The starting design was a nanobody that sat across several strands and neighbouring loops of its target, an Imm33-like domain-containing protein from Streptomyces.

Target sequence: MIDRQRKLCLRVKASYLSVGNVEKIGVSKGVLEDPQWPIHGVRVKPERGTCGWYIWTGKHDPDDPDFFAPVHAKHLFEVRPDICDYLGMSPGWRFLIAPNHEDIWFDQDALKSDH

Starting nanobody: QVQLQESGGGLVQAGGSLRLSCAASGGTSRPDFMAWFRQAPGKAREFAAGIDLFYGSTDYEDSVKGRFTISRDNAKNTMYLQMNSLKPEDTAVYYCAALTFSLGGSIRDESKYKYWGKGTQVTVSS

Predicted structure:
């Protein structure tokens, strides 16, 4: 897992920042149960107890205050090993993945304090 | 940083049509959402129409529904506003705005948008 994360970071020229097993990730409901494609991710600056990752499936509903729920990274890695390679990218990085599709880019707004 | 450039404003008679364009460029020129806000003389700037650039879903303020159509061309990073059946009350400066992503809150909320064009004047005469 760590070797694949570092190789991905080298490929896209991202800095590596590990995700601890007990750190929290914000996930939409479909990510853990019956995911739909595509999978979106953005890493914002970490806060206490979080690694900065927010992960969702399909269209985001910004009007739903419960759209994201916190999960421990260990649980996400167990359920969704297919996204783990992307999660070593440092804050500011975003991805959009689906079968036979990969889009990875840097978004400086993810480093700002208001989301 | 995202840079936004509006075009297509002008003077038109009531009942006429205009098409506004907004091109996005610069740093992270991949906003998730774009919107048109408008400001009539002496009034607060208000949401008119918005679009999710990936999924294509649209949102319209009630007074423009059925007359305005927002659309996108992702290859050009450009959003359009087709304005039909224009009325004198549509007279305003129209601003393009972009939001690279949102983790919560309404996309109609002006305060969420960090990138703004300079605006284009639309004047509808009787």
């Amino acid at each position: 897992m760590i070797d694949r994360q570092r190789k991905l970071c080298l490929r896209v020229k991202a800095s590596y920042l590990s995700v601890g097993n007990v750190e929290k990730i914000g996930v939409s409901k479909g990510v853990l149960e019956d995911p739909q494609w595509p999978i979106h991710g953005v890493r914002v600056k970490p806060e206490r107890g979080t690694c900065g990752w927010y992960i969702w499936t399909g269209k985001h509903d910004p009007d739903d205050p419960d759209f994201f729920a916190p999960v421990h990274a260990k649980h996400l890695f167990e359920v969704r090993p297919d996204i783990c390679d992307y999660l070593g990218m440092s804050p500011g990085w975003r991805f959009l993945i689906a079968p036979n599709h990969e889009d990875i880019w840097f978004d400086q707004d993810a480093l700002k304090s208001d989301h | 940083q995202v840079q936004l450039q509006e075009s297509g404003g002008g003077l038109v008679q009531a009942g006429g049509s205009l098409r506004l364009s907004c091109a996005a460029s610069g740093g992270t020129s991949r906003p998730d959402f774009m919107a048109w806000f408008r400001q009539a003389p002496g009034k607060a700037r208000e949401f008119a129409a918005g679009i999710d650039l990936f999924y294509g879903s649209t949102d319209y303020e009630d007074s423009v529904k059925g007359r305005f159509t927002i659309s996108r061309d992702n290859a050009k990073n450009t959003m359009y506003l087709q304005m039909n059946s224009l009325k004198p009350e549509d007279t305003a400066v129209y601003y393009c705005a972009a939001l690279t992503f949102s983790l919560g809150g309404s996309i109609r909320d002006e305060s969420k948008y960090k990138y703004w064009g300079k605006g284009t004047q639309v004047t509808v005469s009787s």

Every structure and effect here was computed, and none was confirmed by experiment. Numbering runs sequentially along each chain, not by an antibody scheme.

The binder's CDR3 supplied most of the contact, laying Phe101 and Leu103 against a patch that included target Val42, Tyr54 and Phe68. From CDR2, Phe54 and Tyr55 covered the area around target Pro38 and His40. From CDR1, Arg30 and Asp32 formed salt bridges with target Asp103 and Arg94, respectively.

The L103F/G105D variant's predicted engagement with the target faded sharply relative to the start. In CDR3, Leu103 had rested against target Tyr54, Phe68 and His115, and Gly105 had shared a backbone hydrogen bond with target Pro62. The variant could not be placed reliably, so crowding by the larger side chains was only a guess.

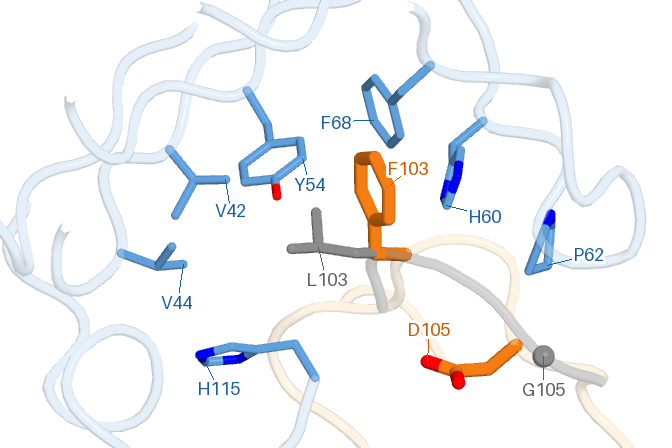
L103F and G105D are laid onto the earlier pose near target Tyr54, Pro62 and Phe68, with old side chains gray, new ones orange and target residues blue. These views use one predicted model apiece and draw its polar contacts as dashes; a bond that most other predictions lack is treated as absent in the text.

Under K114R, the binder's predicted affinity moved upward, and this became the running best. The CDR3 lysine had formed a salt bridge with target Asp114. Arginine gave that up but lay against target Asp109 and Lys112 and hydrogen-bonded to the backbone of Ser113 as well as Asp114. Its broad guanidinium group probably suited this stretch of backbone.

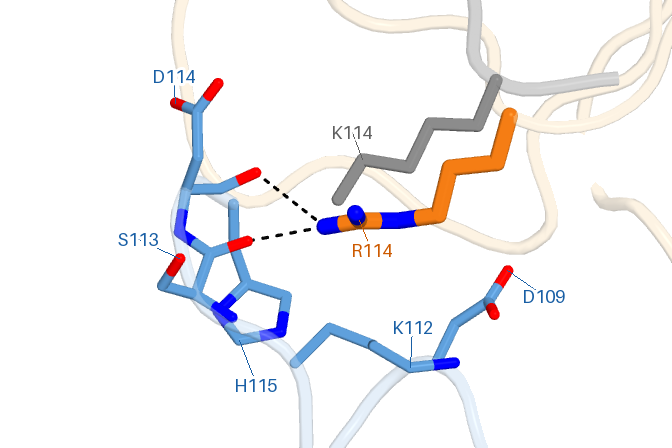
K114R is shown beside target Asp109, Lys112, Ser113 and Asp114.

The binder bearing G104K was predicted to engage the target about as tightly as the running best did, and the swap was not kept. Lysine retained this CDR3 glycine's backbone hydrogen bond to target His115, while its side chain added no contact.

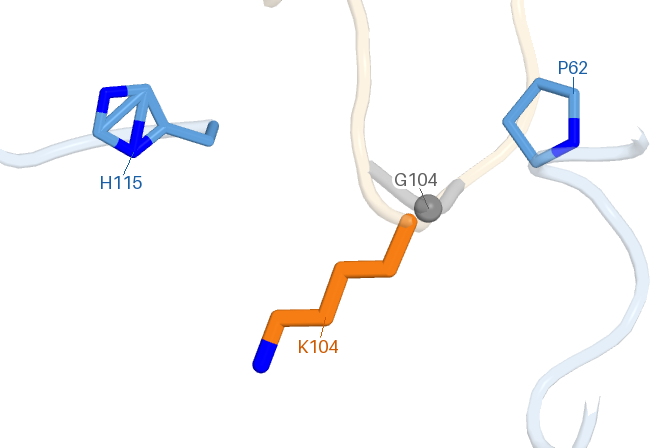
G104K is shown near target Pro62 and His115.

Next to the running best, the F101L/S106Y variant was predicted to bind far worse. Leucine at binder position 101 still met target Val42, Ala110 and His115 but lost Val44, Arg94, Asp107 and Asp109. Binder position 106 only grazed target Asp63 with either residue. Losing the broad aromatic ring seemed the likelier cause, though the swaps were not separated.

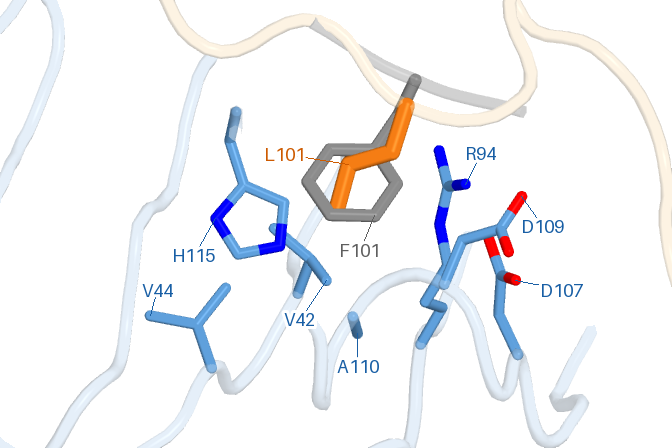
F101L is shown among target Val42, Val44, Arg94 and Ala110.

With R114L, modelled target binding was greatly diminished. Leucine kept only the arginine's contact with target Asp109, and binder Leu103 and Gly104 lost their backbone bonds to target His115. A hydrocarbon side chain cannot donate hydrogen bonds, which may have loosened the hold on this end of the target.

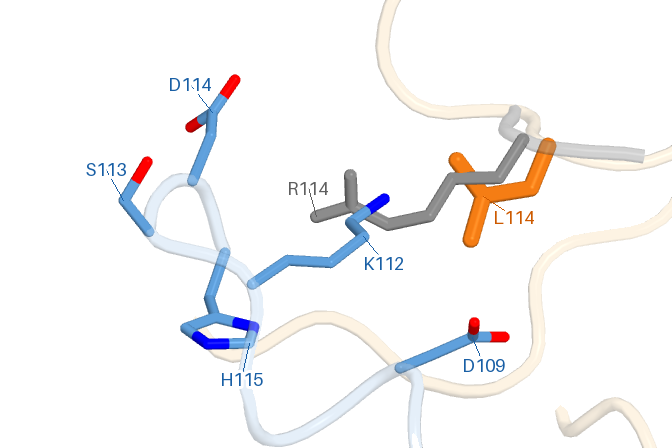
R114L is shown beside target Asp109, Ser113 and Asp114.

The Y55D/G104Q variant's computed engagement with the target fell steeply. Binder Tyr55 had hydrogen-bonded to target His40 and the Gly58 backbone while leaning on Lys59, and binder Gly104 had bonded to target His115. No dependable pose emerged, though a short, charged aspartate seemed a poor substitute for the ring.

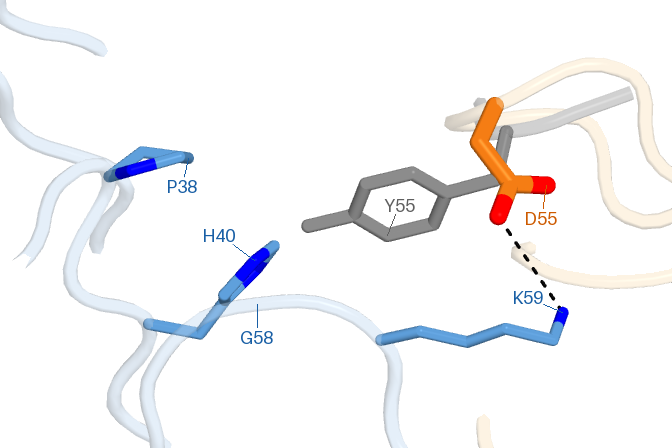
Y55D is shown near target His40, Gly58 and Lys59.

Under L103R and G104D, expected affinity moved downward. Binder Arg103 gained a salt bridge to target Glu47 and a hydrogen bond to Tyr54, but lost the leucine's contact with Phe68. Both swapped positions lost their backbone bonds to target His115. The new polar contacts apparently did not cover these losses.

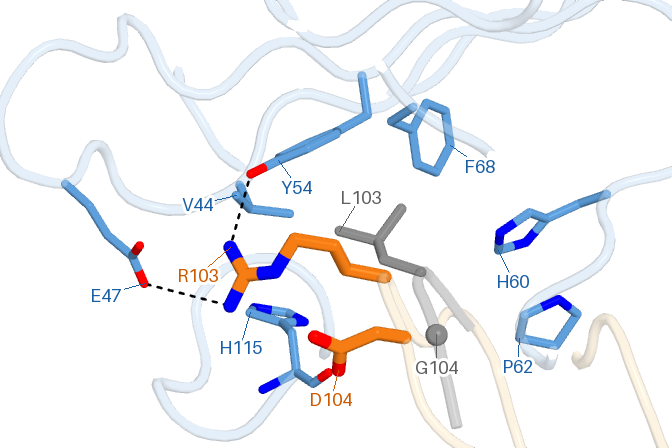
L103R and G104D are shown with target Glu47, Tyr54, Phe68 and His115.

The binder bearing T100F and G104L was modelled to engage far less tightly than the running best. In CDR3, Thr100 had hydrogen-bonded to target Asp107 and Asp109 and, through its backbone, to Arg94, whereas phenylalanine merely rested on Asp109. Binder Leu104 met target Pro65 but lacked the bond to His115. The acidic pair plausibly preferred a small hydroxyl side chain, although either swap could have contributed.

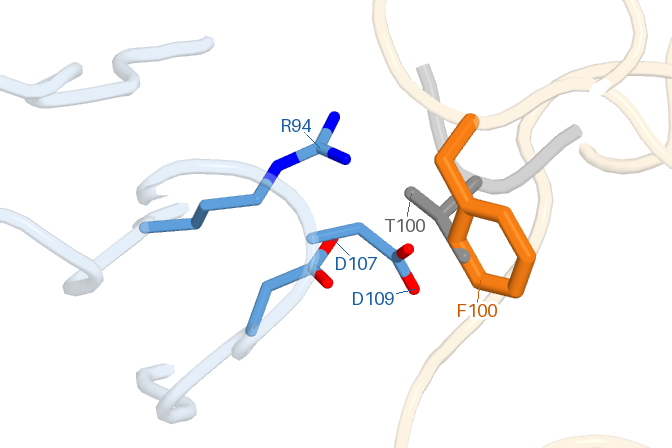
T100F is shown beside target Arg94, Asp107 and Asp109.

Compared with the running best, the T100Y/L103W variant was expected to bind much worse. Large rings replaced the threonine that bonded to the target's aspartates and the leucine that fitted against its aromatics. Overfilling was plausible, but the pose was too uncertain to show it.

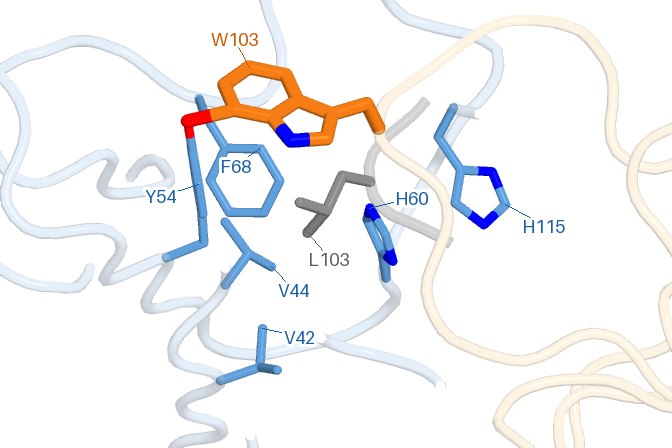
L103W is shown among target Tyr54, Phe68 and His115.

With Y55F and G105N, predicted target binding was diminished. Binder Phe55 stayed against target Gly58 and Lys59 but, lacking a hydroxyl, lost the hydrogen bonds to His40 and Gly58. Binder Asn105 exchanged the glycine's bond to target Pro62 for bonds to Asp114 and His115. Either the missing hydroxyl or the rearranged loop contacts could have been responsible.

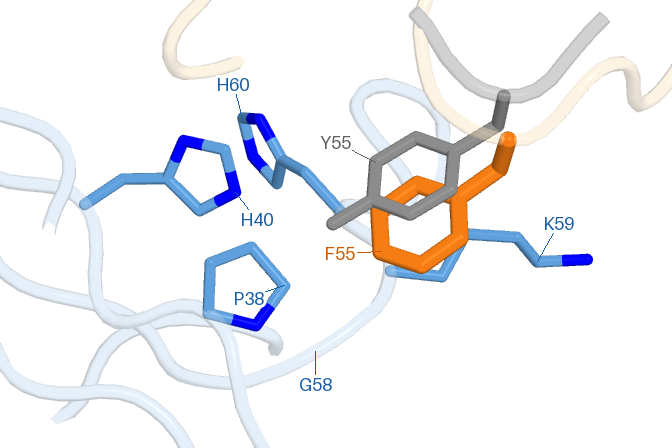
Y55F is shown near target His40, Gly58 and Lys59.

The S29T/R114N variant's modelled engagement with the target weakened. Position 29 in CDR1 made no lasting contact before or after. Binder Asn114 only brushed target Asp109 and Lys112, and was probably too short to reach the backbone that arginine had bonded to.

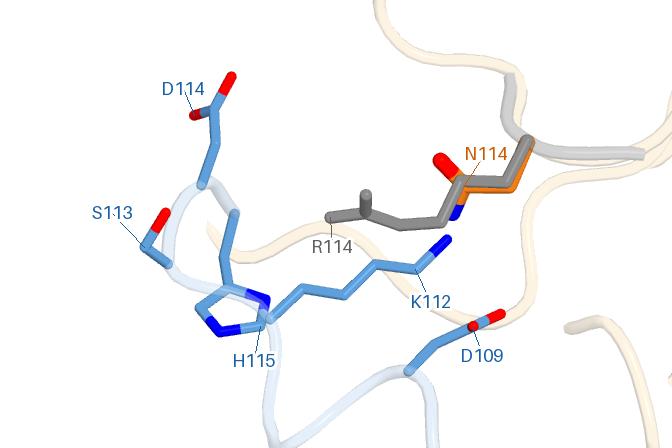
R114N is shown beside target Asp109, Lys112 and Asp114.

Under S29D and L103Y, computed affinity dropped a long way. Binder Ser29 had had no steady partner, while Leu103 had sat against the target's aromatics. No trustworthy placement was found, as with the other variants carrying a ring at 103. That suggested a size limit, although each carried a second swap.

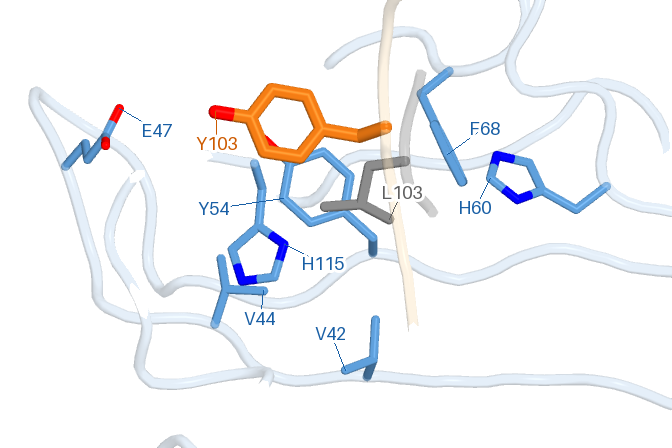
L103Y is shown among target Tyr54, Phe68 and His115.

The binder bearing F54S and Y55V was predicted to engage less tightly than the running best. Binder Phe54 had covered target Pro38 and Leu96, whereas serine scarcely reached His40. Binder Val55 kept only the contact with target Lys59. The smaller side chains presumably left too much of this surface uncovered.

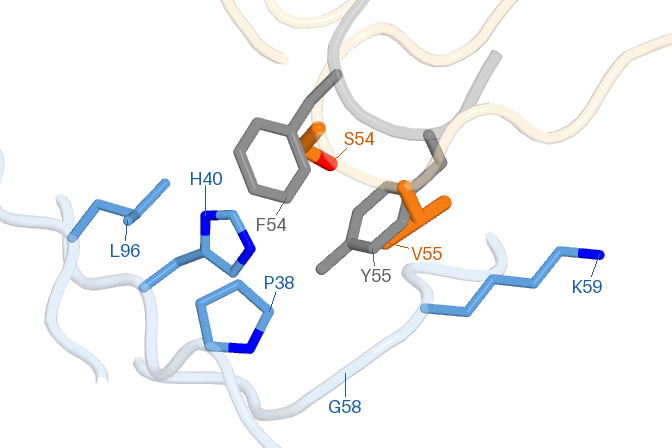
F54S and Y55V are shown with target Pro38, His40, Lys59 and Leu96.

Next to the running best, the T28N/S102T variant was predicted to bind better, and both swaps were carried forward with K114R. In CDR1, position 28 went from grazing target Phe106 to grazing Trp105. In CDR3, Thr102 kept the serine's backbone bond to target His60, and added contact with Pro62 and a hydrogen bond to the His115 backbone. Its extra methyl group may have seated the loop better, but neither swap was tested alone.

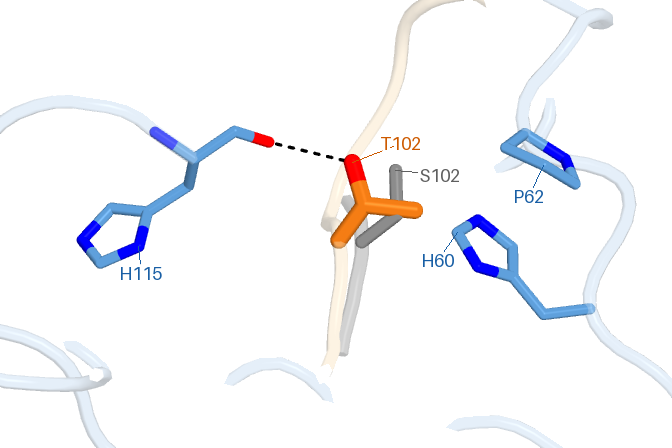
S102T is shown beside target His60, Pro62 and His115.

With T102S and L103N, expected target binding was greatly reduced. The restored binder serine only skimmed target His60 and Asp114. Binder Asn103 hydrogen-bonded to target Tyr54 but lost Phe68 and the backbone bond to His115. Both swaps removed nonpolar surface, which this part of the site appeared to favor.

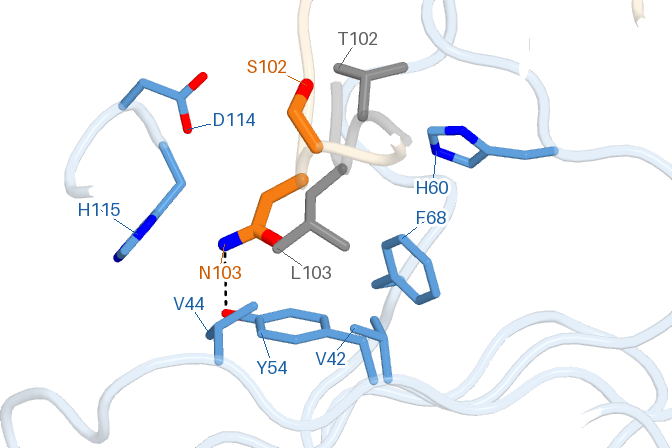
T102S and L103N are shown with target Tyr54, His60, Phe68 and His115.

The P31L/L99K variant's predicted engagement with the target intensified, and both swaps were kept. Neither position 31 in CDR1 nor 99 in CDR3 touched the target steadily, before or after. Binder Phe101 gained target Trp56 and lost Val44. Binder Thr100 settled against target Asp107 but lost its bonds to Arg94 and Asp109, and binder Asp32 came near the like-charged target Asp107. These mixed shifts did not explain the gain.

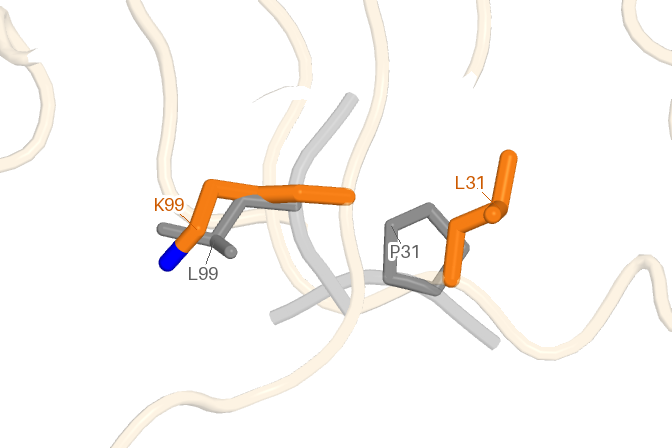
P31L and L99K are shown with no target residue close enough to draw.

The best design overall combined T28N, P31L, L99K, S102T and K114R. It was predicted to bind far better than the start, with a confidently modelled interface.

Final nanobody: QVQLQESGGGLVQAGGSLRLSCAASGGNSRLDFMAWFRQAPGKAREFAAGIDLFYGSTDYEDSVKGRFTISRDNAKNTMYLQMNSLKPEDTAVYYCAAKTFTLGGSIRDESKYRYWGKGTQVTVSS

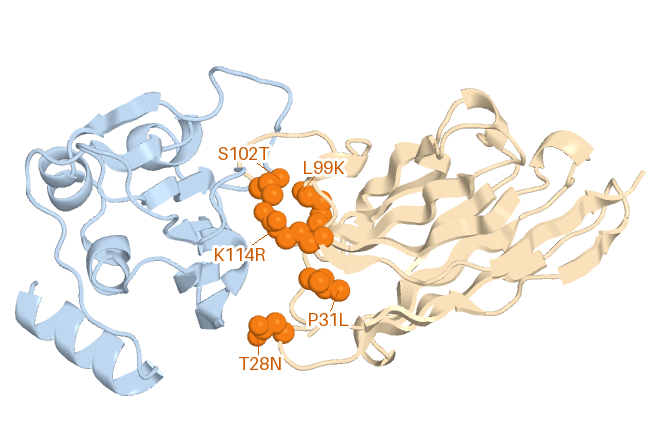
The final complex is shown with the target pale blue, the binder pale orange and side chains that differ from the start as orange spheres.

Taken together, the predictions favored a CDR3 with a small hydroxyl side chain at 100 facing target Asp107, an aromatic ring at 101 over target Val42, threonine at 102, and leucine at 103 against target Tyr54, Phe68 and His115. In CDR2 they favored rings at 54 and 55, with a hydroxyl on the latter for target His40. These preferences came from paired swaps and remained inferences. The cleanest evidence was at binder position 114, where long, polar arginine beat both lysine and leucine, although its bonds to the target backbone were absent from the final model. The salt bridges from binder Arg30 and Asp32 were present at both start and finish, but those residues were never varied.

The predictions disfavored variants with bulky rings at binder positions 100 or 103, polar replacements for Leu103, substitutions of Gly105, or smaller side chains at 54, 55, 101 and 114. New hydrogen bonds or salt bridges were generally not enough when the established packing was lost.